# Changes to a minibinder against a response regulator receiver domain

The target was the response regulator receiver domain protein from Caenispirillum salinarum.

Target sequence: MALAVTAEGTARAKGPRVLVAEDIWLTAQELESTLTDIGAVVIGPASNLLDAKRLVATEAVDCAVLDIDLEGRAAYPVAAELERRSVPIIFVTGYERPHLPPSLRRYPLLRKPFPPERLQDLIRKSCPA

Starting binder: HVDLKSDASLRRFAREFFRERFPDYTVDILFVQKGVGIARVTVRLTRDGEVQRWRLTIEEVPQ

Computed backbone of the complex, before any changes:
Amino acid sequence: MALAVTAEGTARAKGPRVLVAEDIWLTAQELESTLTDIGAVVIGPASNLLDAKRLVATEAVDCAVLDIDLEGRAAYPVAAELERRSVPIIFVTGYERPHLPPSLRRYPLLRKPFPPERLQDLIRKSCPA
Amino acid sequence: HVDLKSDASLRRFAREFFRERFPDYTVDILFVQKGVGIARVTVRLTRDGEVQRWRLTIEEVPQ
């Protein structure tokens, strides 16, 4: 077994800045691709609660796509901070019957798997231009 | 020398990788993504007001 190591600089892009918090690698890549296809600048994807909280604290974020569960931890602390900053949230989940605190039930929820167009439509409807 | 499953190992590897190549910069790890046989570490390099962002990808490959 060998390791390939590559490094690339990232340029600043224009567009709505969308935080993505998702711990499953393939799903995170799909979310990033889905969002960049409509011109969004992806903040993340963060795979755990600590990194997601750090990004919220240090980055400009226009809206967020949050998995309800990040490595077995509920994403509610991140959602609470985004709510305090009046940042729109779209939740994603693999659970059939997810449990959300009442204050968070007003946000759109997508159950995985979902067509990429569903997320793109929600971003256009929910997030600032 | 790097464990793709260990958050601490990935952060340490990325810090050393960029410190060696960018010795005059402060290296800040922004976040880590882990997959099966692959990981990415996104970092911020800072020097006297100059800021650069880099993504390090570490992937297992067949020999």

Nothing here was measured: all structures and effects on binding came from computational prediction.

## Thr42Arg

In the starting binder, which was the first template, Thr42 on strand 2 had no lasting contact with the target. Set against this template, the Thr42Arg variant was predicted to bind far less well. It could not be placed reliably on the target, perhaps because the long arginine lacked room among its existing neighbours.

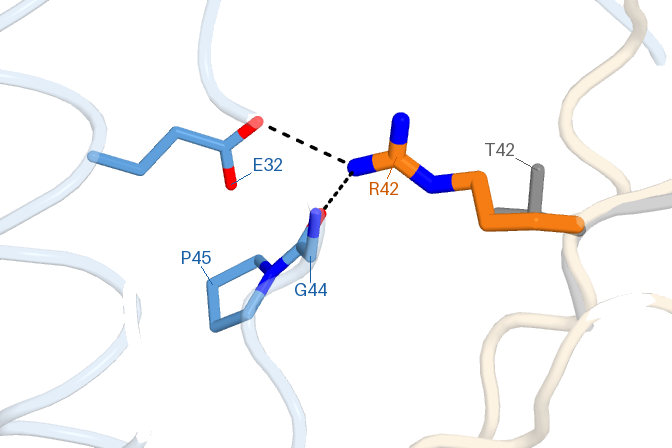
Thr42Arg, with the old side chain in gray, the new one in orange, and target Glu32, Gly44 and Pro45 in blue. Here and below, any dashes link polar atoms that lie close in one sampled model; the description keeps to bonds found in a majority of the models.

## Gln33Met

Binder Gln33, on strand 1, rested against target Trp25 and Pro45. For the Gln33Met variant, predicted affinity declined. Methionine kept target Trp25 and traded Pro45 for Asp23 and Ser47, while binder Val32 lost its backbone hydrogen bond to target Asp51. In these surroundings, the new packing apparently did not repay what was lost.

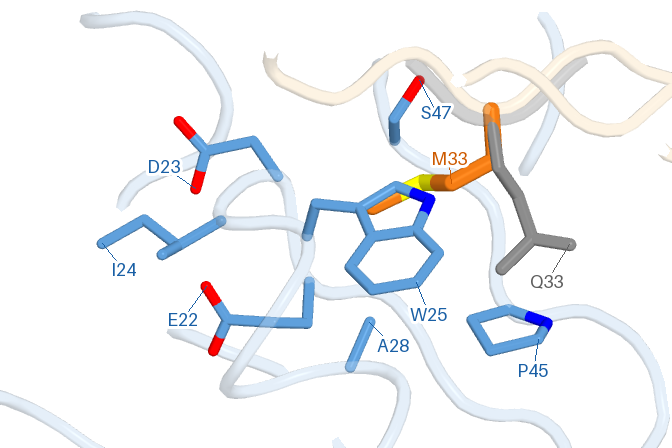
Gln33Met beside target Asp23, Trp25, Pro45 and Ser47.

## Phe17Trp

Phe17, in the binder's helix, lay against target Val5 and Ala7. The prediction flagged Phe17Trp as probably tighter than the template, and it became the new template. Tryptophan met the same residues, so its broader ring may have covered these small nonpolar side chains more fully.

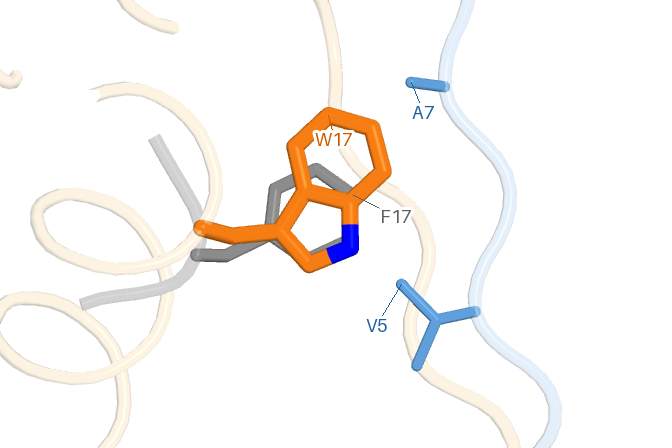
Phe17Trp with target Val5 and Ala7.

## Gln33Met with Trp17 in place

Gln33Met was repeated on the Trp17 template, where the glutamine still touched target Trp25 and Pro45. Compared with that template, its computed binding was inferior. Methionine contacted target Trp25 and Ser47 and again left Pro45. Binder Val32 kept its hydrogen bonding this time, so that loss could not explain both results.

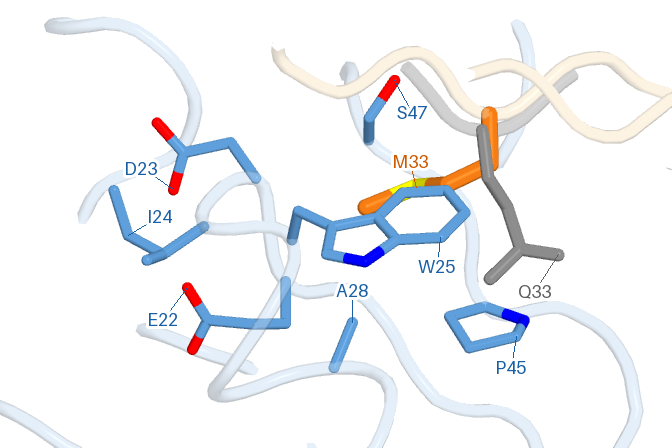
Gln33Met among target Trp25, Ala28, Pro45 and Ser47.

## Val2Pro

Val2, in the binder's N-terminal loop, only grazed target Leu3. For the Val2Pro variant, predicted affinity held about steady, and the change was not kept. Both Pro2 and binder His1 settled against target Leu3, suggesting that extra packing from this end of the chain was worth little.

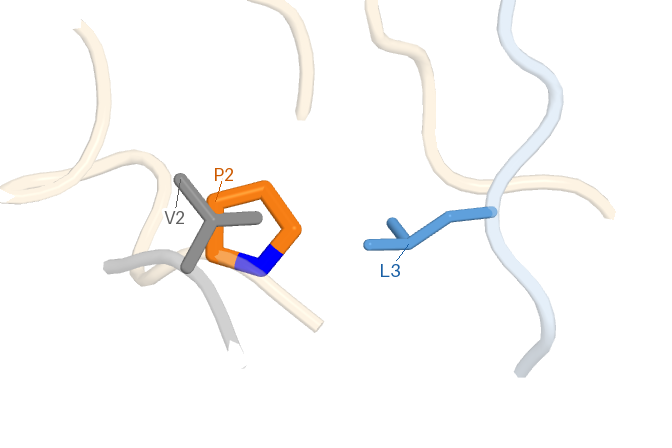
Val2Pro next to target Leu3.

## Leu30Tyr, Glu59Ile and Gln63Ile

Binder Leu30, on strand 1, brushed target Asp51, Arg54, Leu55 and Glu59. The binder's own Glu59, on strand 3, paired backbones with target Ala4, and its terminal Gln63 lay on target Met1 and Ala2. This variant was flagged in the prediction as probably far looser than the template. No dependable arrangement of the complex emerged, so the cause could not be traced to any one change.

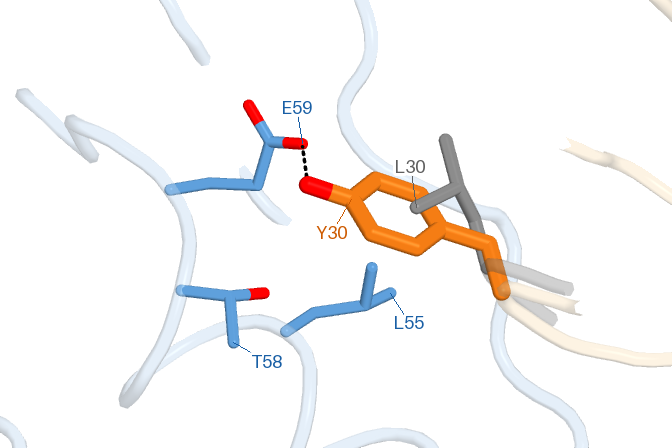
Leu30Tyr with target Leu55, Thr58 and Glu59.

## Arg40Glu, Glu59Asp and Glu60Tyr

Binder Arg40, on strand 2, leaned on target Trp25 and hydrogen-bonded to Gln29. On strand 3, binder Glu59 paired with target Ala4, and binder Glu60 touched target Leu3. Against the template, the variant's modelled binding was far inferior. Its position on the target was uncertain. Replacing arginine, which suits an aromatic face, with a shorter acid may have hurt, but that change was not tested alone.

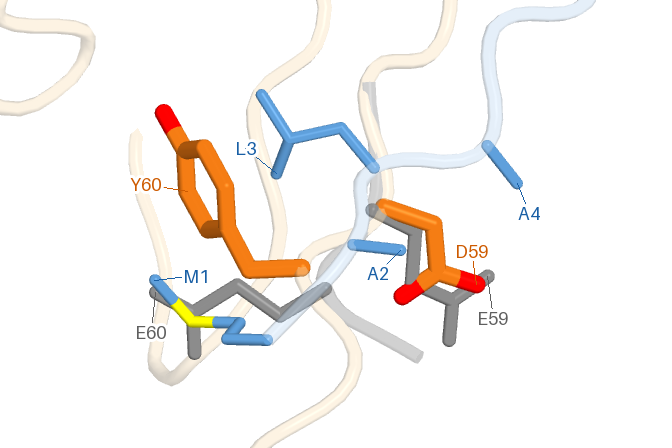
Glu60Tyr and Glu59Asp overlaid on the template's pose, with target Met1, Ala2, Leu3 and Ala4.

## Phe31Val, Leu56Arg and Gln63Met

Binder Phe31, on strand 1, covered target Gly44, Pro45, Asp51 and Leu55. Binder Leu56, on strand 3, sat on target Val5 and Ala7, and binder Gln63 on target Met1 and Ala2. For this variant, predicted affinity fell steeply. No reliable complex was obtained. A charge on the nonpolar Val5 and Ala7 patch was a plausible cause, though the other changes may have contributed.

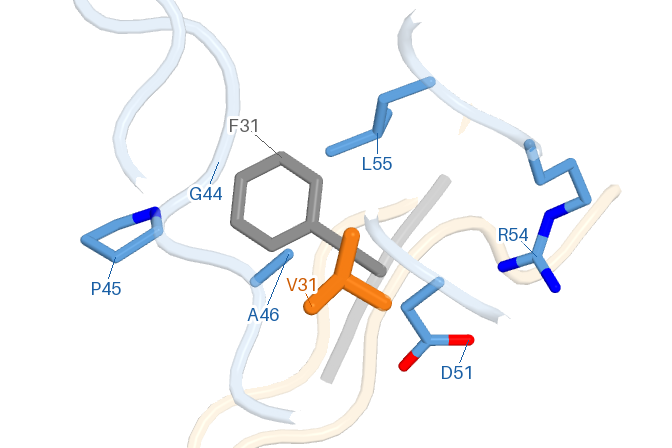
Phe31Val with target Gly44, Pro45, Asp51 and Leu55.

## Phe31Ala, Thr42Arg and Arg44Val

Binder Phe31 lay over target Gly44, Pro45, Asp51 and Leu55. On binder strand 2, Thr42 had no stable partner and Arg44 formed a salt bridge with target Glu59. The prediction marked the variant as probably tighter than the template, and all three changes were carried forward.

Ala31 retained only target Asp51, and Val44 made no steady contact. Arg42 lay on target Gly44, hydrogen-bonded to its backbone, and took over the salt bridge to target Glu32 from binder Arg55. Binder Leu30 gained packing on target Leu55. Since Thr42Arg alone had fared badly, shrinking Phe31 may have opened space at target Gly44, or removing Arg44 may have eased repulsion between nearby arginines.

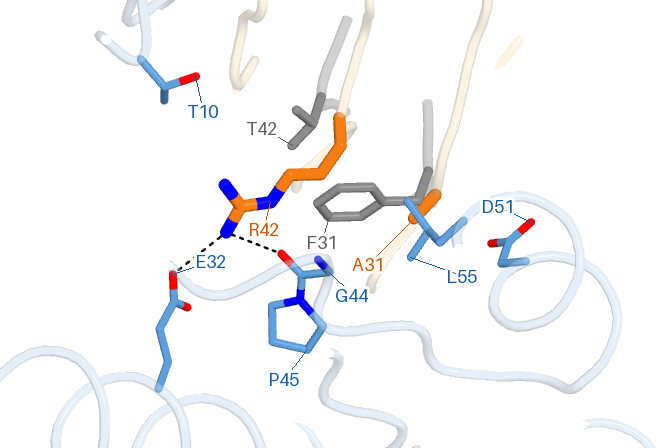
Phe31Ala and Thr42Arg with target Glu32, Gly44, Pro45, Asp51 and Leu55.

## Gln33Met, Val36Pro and Arg53Pro

Binder Gln33 touched target Trp25 and Pro45, while Val36, in a binder loop, had no regular contact. Binder Arg53, on strand 3, paired backbones with target Thr10 and formed a salt bridge with target Glu59, but sat near the like charge of target Arg12. Set against the template, the variant's predicted binding was superior, and it became the template.

Met33 spread across target Asp23, Ile24, Trp25, Ala28 and Ser47, and Pro36 joined it on Trp25. Pro53 kept the bonds to target Thr10 and added packing on Ala11. Binder Leu30 reached target Thr58. Binder Arg42 moved its hydrogen bond from target Gly44 to Val42 and met Ile43. Salt bridges from binder Arg42 to target Glu32 and from binder Arg55 to target Glu8 were lost.

Better nonpolar cover around target Trp25 and less repulsion near Arg12 could both have helped. Gln33Met alone had twice been unfavorable, so it either depended on its new surroundings or was outweighed by the prolines.

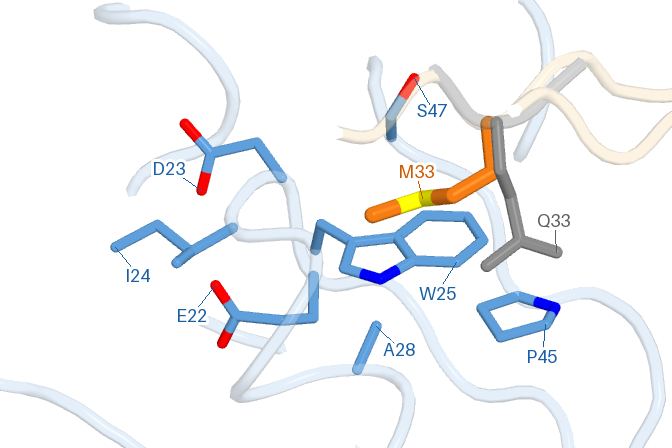
Gln33Met with target Asp23, Ile24, Trp25, Ala28 and Ser47.

## Leu30Ser, Ala31Leu and Arg42Trp

Binder Leu30 now rested on target Arg54, Leu55, Thr58 and Glu59, and binder Ala31 on target Asp51. Binder Arg42 bonded to the backbone of target Val42, lay along Ile43 and Gly44, and formed a salt bridge with target Glu59. For this variant, computed affinity dropped sharply. Its placement was unreliable. Serine probably gave up leucine's packing, and tryptophan could not supply arginine's charge, but their effects were not separated.

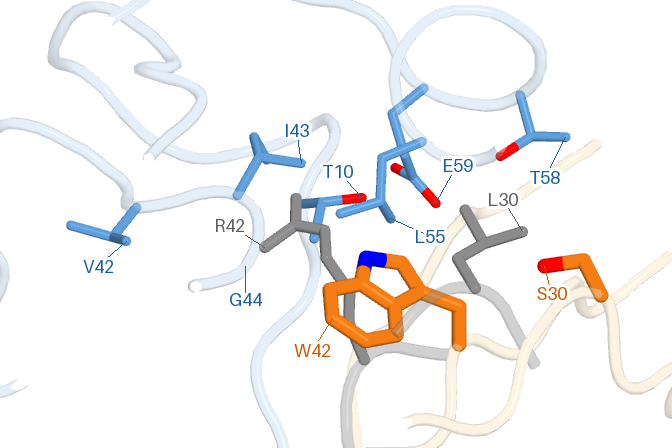
Arg42Trp and Leu30Ser with target Val42, Ile43, Gly44, Leu55, Thr58 and Glu59.

## Glu60Asp

Binder Glu60 lay against target Leu3. Glu60Asp was flagged by the prediction as probably looser than the template. Aspartate touched target Met1 instead. With the charge unchanged, the shorter side chain's poorer reach to Leu3 was the likely reason.

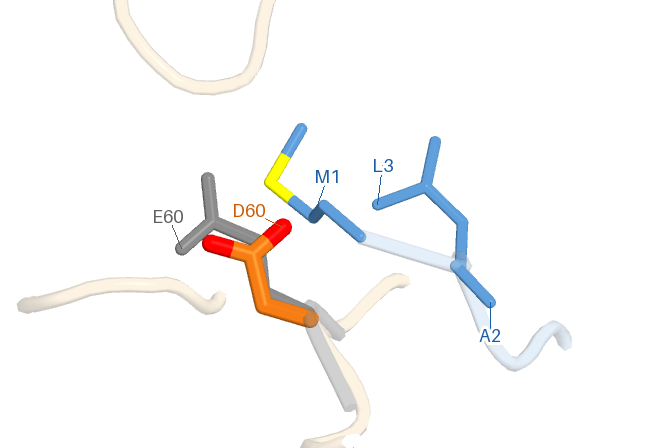
Glu60Asp beside target Met1, Ala2 and Leu3.

## Arg11Trp, Phe13Leu and Ile58Leu

In the binder's helix, Arg11 formed a salt bridge with target Asp51, close to target Arg54, and Phe13 sat on target Val5. Binder Ile58, on strand 3, skimmed target Leu3, Ala4 and Val5. Relative to the template, the variant's modelled binding was inferior.

Trp11 lay on target Arg54, Leu13 only grazed target Leu3, and Leu58 settled on Leu3. Binder Glu60 lost that contact, while binder Val2, Leu30 and Ala31 gained contacts with target Leu3, Arg54 and Leu55, respectively. These gains may not have offset the lost salt bridge and reduced cover of target Val5.

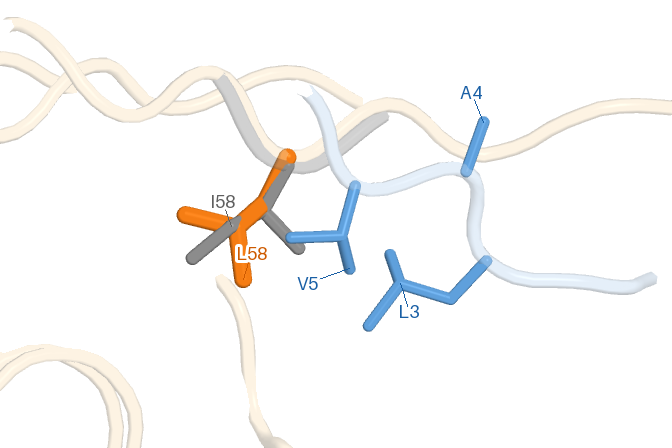
Ile58Leu with target Leu3, Ala4 and Val5.

## Glu60Gly

This change removed the binder's Glu60 side chain, which rested on target Leu3. For the Glu60Gly variant, predicted affinity declined. Glycine hardly reached target Met1, Ala2 and Leu3. Binder Leu4 also left Leu3, although binder Val2 gained it and binder Arg42 reached target Leu55. As with aspartate, lost packing was a likely cause, and glycine may also have loosened the strand.

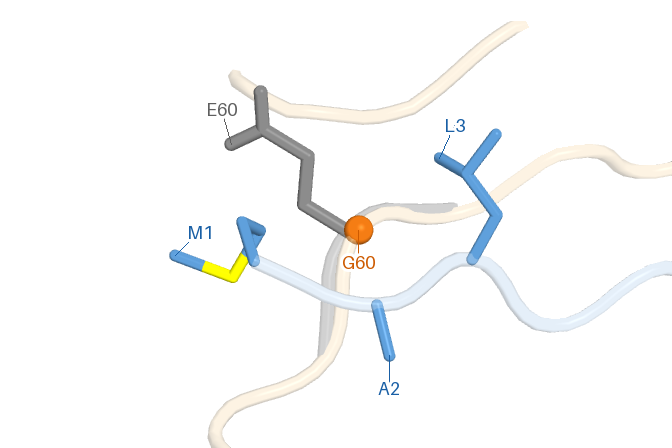
Glu60Gly beside target Met1, Ala2 and Leu3.

## Ala31Arg, Pro36Asn and Glu59Trp

Binder Ala31 touched target Asp51, binder Pro36 lay on target Trp25, and binder Glu59 paired backbones with target Ala4. The prediction flagged this variant as probably much looser than the template. It had no trustworthy position on the target. Crowding at binder position 31 and loss of proline's packing were possible causes.

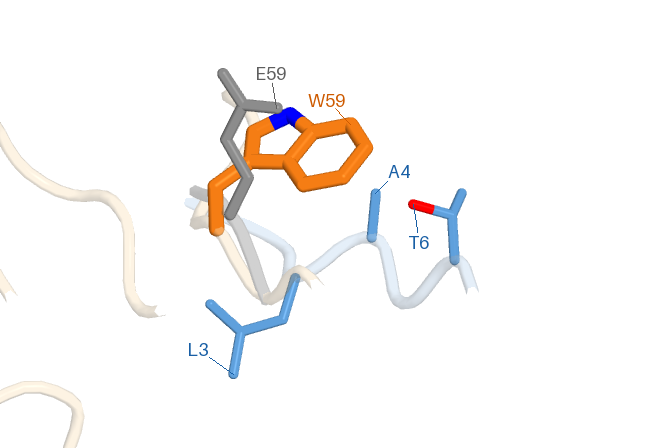
Glu59Trp overlaid on the template's pose, with target Leu3, Ala4 and Thr6.

## Arg55Ser, Ile58Trp and Val61Ile

All three changes lay on binder strand 3. Arg55 paired backbones with target Glu8 and, in this template, again formed a salt bridge with target Glu32. Ile58 lightly touched target Leu3, Ala4 and Val5, while Val61 paired with target Ala2 and rested on Ala2 and Ala4. Set against the template, the variant's predicted binding was far inferior.

Ser55 kept the backbone pairing without the salt bridge, and Ile61 matched valine's contacts. Trp58 covered target Leu3 and Val5, while binder Phe13 and Trp17 both lost Val5 and binder Leu30 lost target Arg54. Binder Arg42 picked up target Glu32, and binder Pro62 met target Met1. The bulky Trp58 may have displaced the helix's aromatic rings, though losing Arg55 could also have mattered.

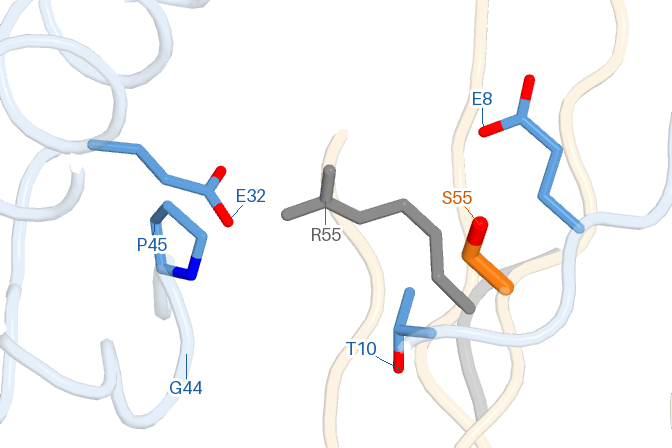
Arg55Ser with target Glu8, Thr10 and Glu32.

## The accumulated changes

The best design carried Phe17Trp, Phe31Ala, Gln33Met, Val36Pro, Thr42Arg, Arg44Val and Arg53Pro. It was predicted to bind far better than the starting binder, with a confidently modelled interface.

Final sequence: HVDLKSDASLRRFAREWFRERFPDYTVDILAVMKGPGIARVRVVLTRDGEVQPWRLTIEEVPQ

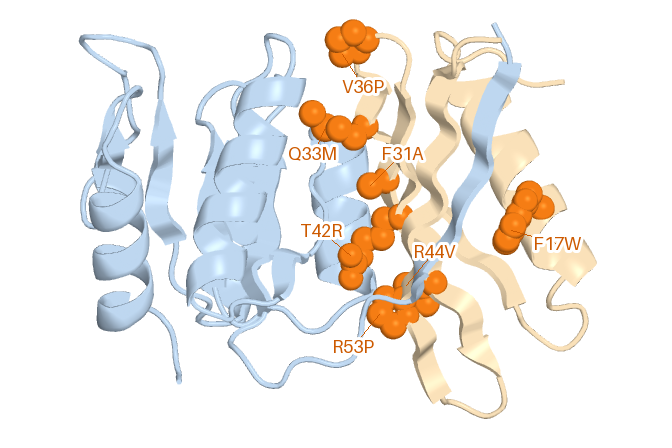
The final complex, with the target in pale blue, the binder in pale orange and the changed side chains as orange spheres.

The predictions favored a binder strand, residues 53 to 61, paired through its backbone with target Ala2 to Thr10. Target Val5 and Ala7 suited nonpolar cover from binder Phe13, Trp17, Trp54 and Leu56, with Trp17 the only gain isolated as a single change. At binder position 60, glutamate, which reached target Leu3, was preferred to aspartate or glycine.

Around target Trp25, the favored design placed Met33, Pro36, Ile38 and Arg40. It met the target helix with Leu30, Arg11 and the Val32 backbone, and reached target Val42 to Gly44 with Arg42. Both Arg42 and Met33 were favored only in combination with other changes, including a small residue at binder position 31. The predictions argued against introducing either alone and, less certainly because the changes came in groups, against a charge at 56, a bulky ring at 58, refilling 31 once it was alanine, or removing Arg11 or Arg55.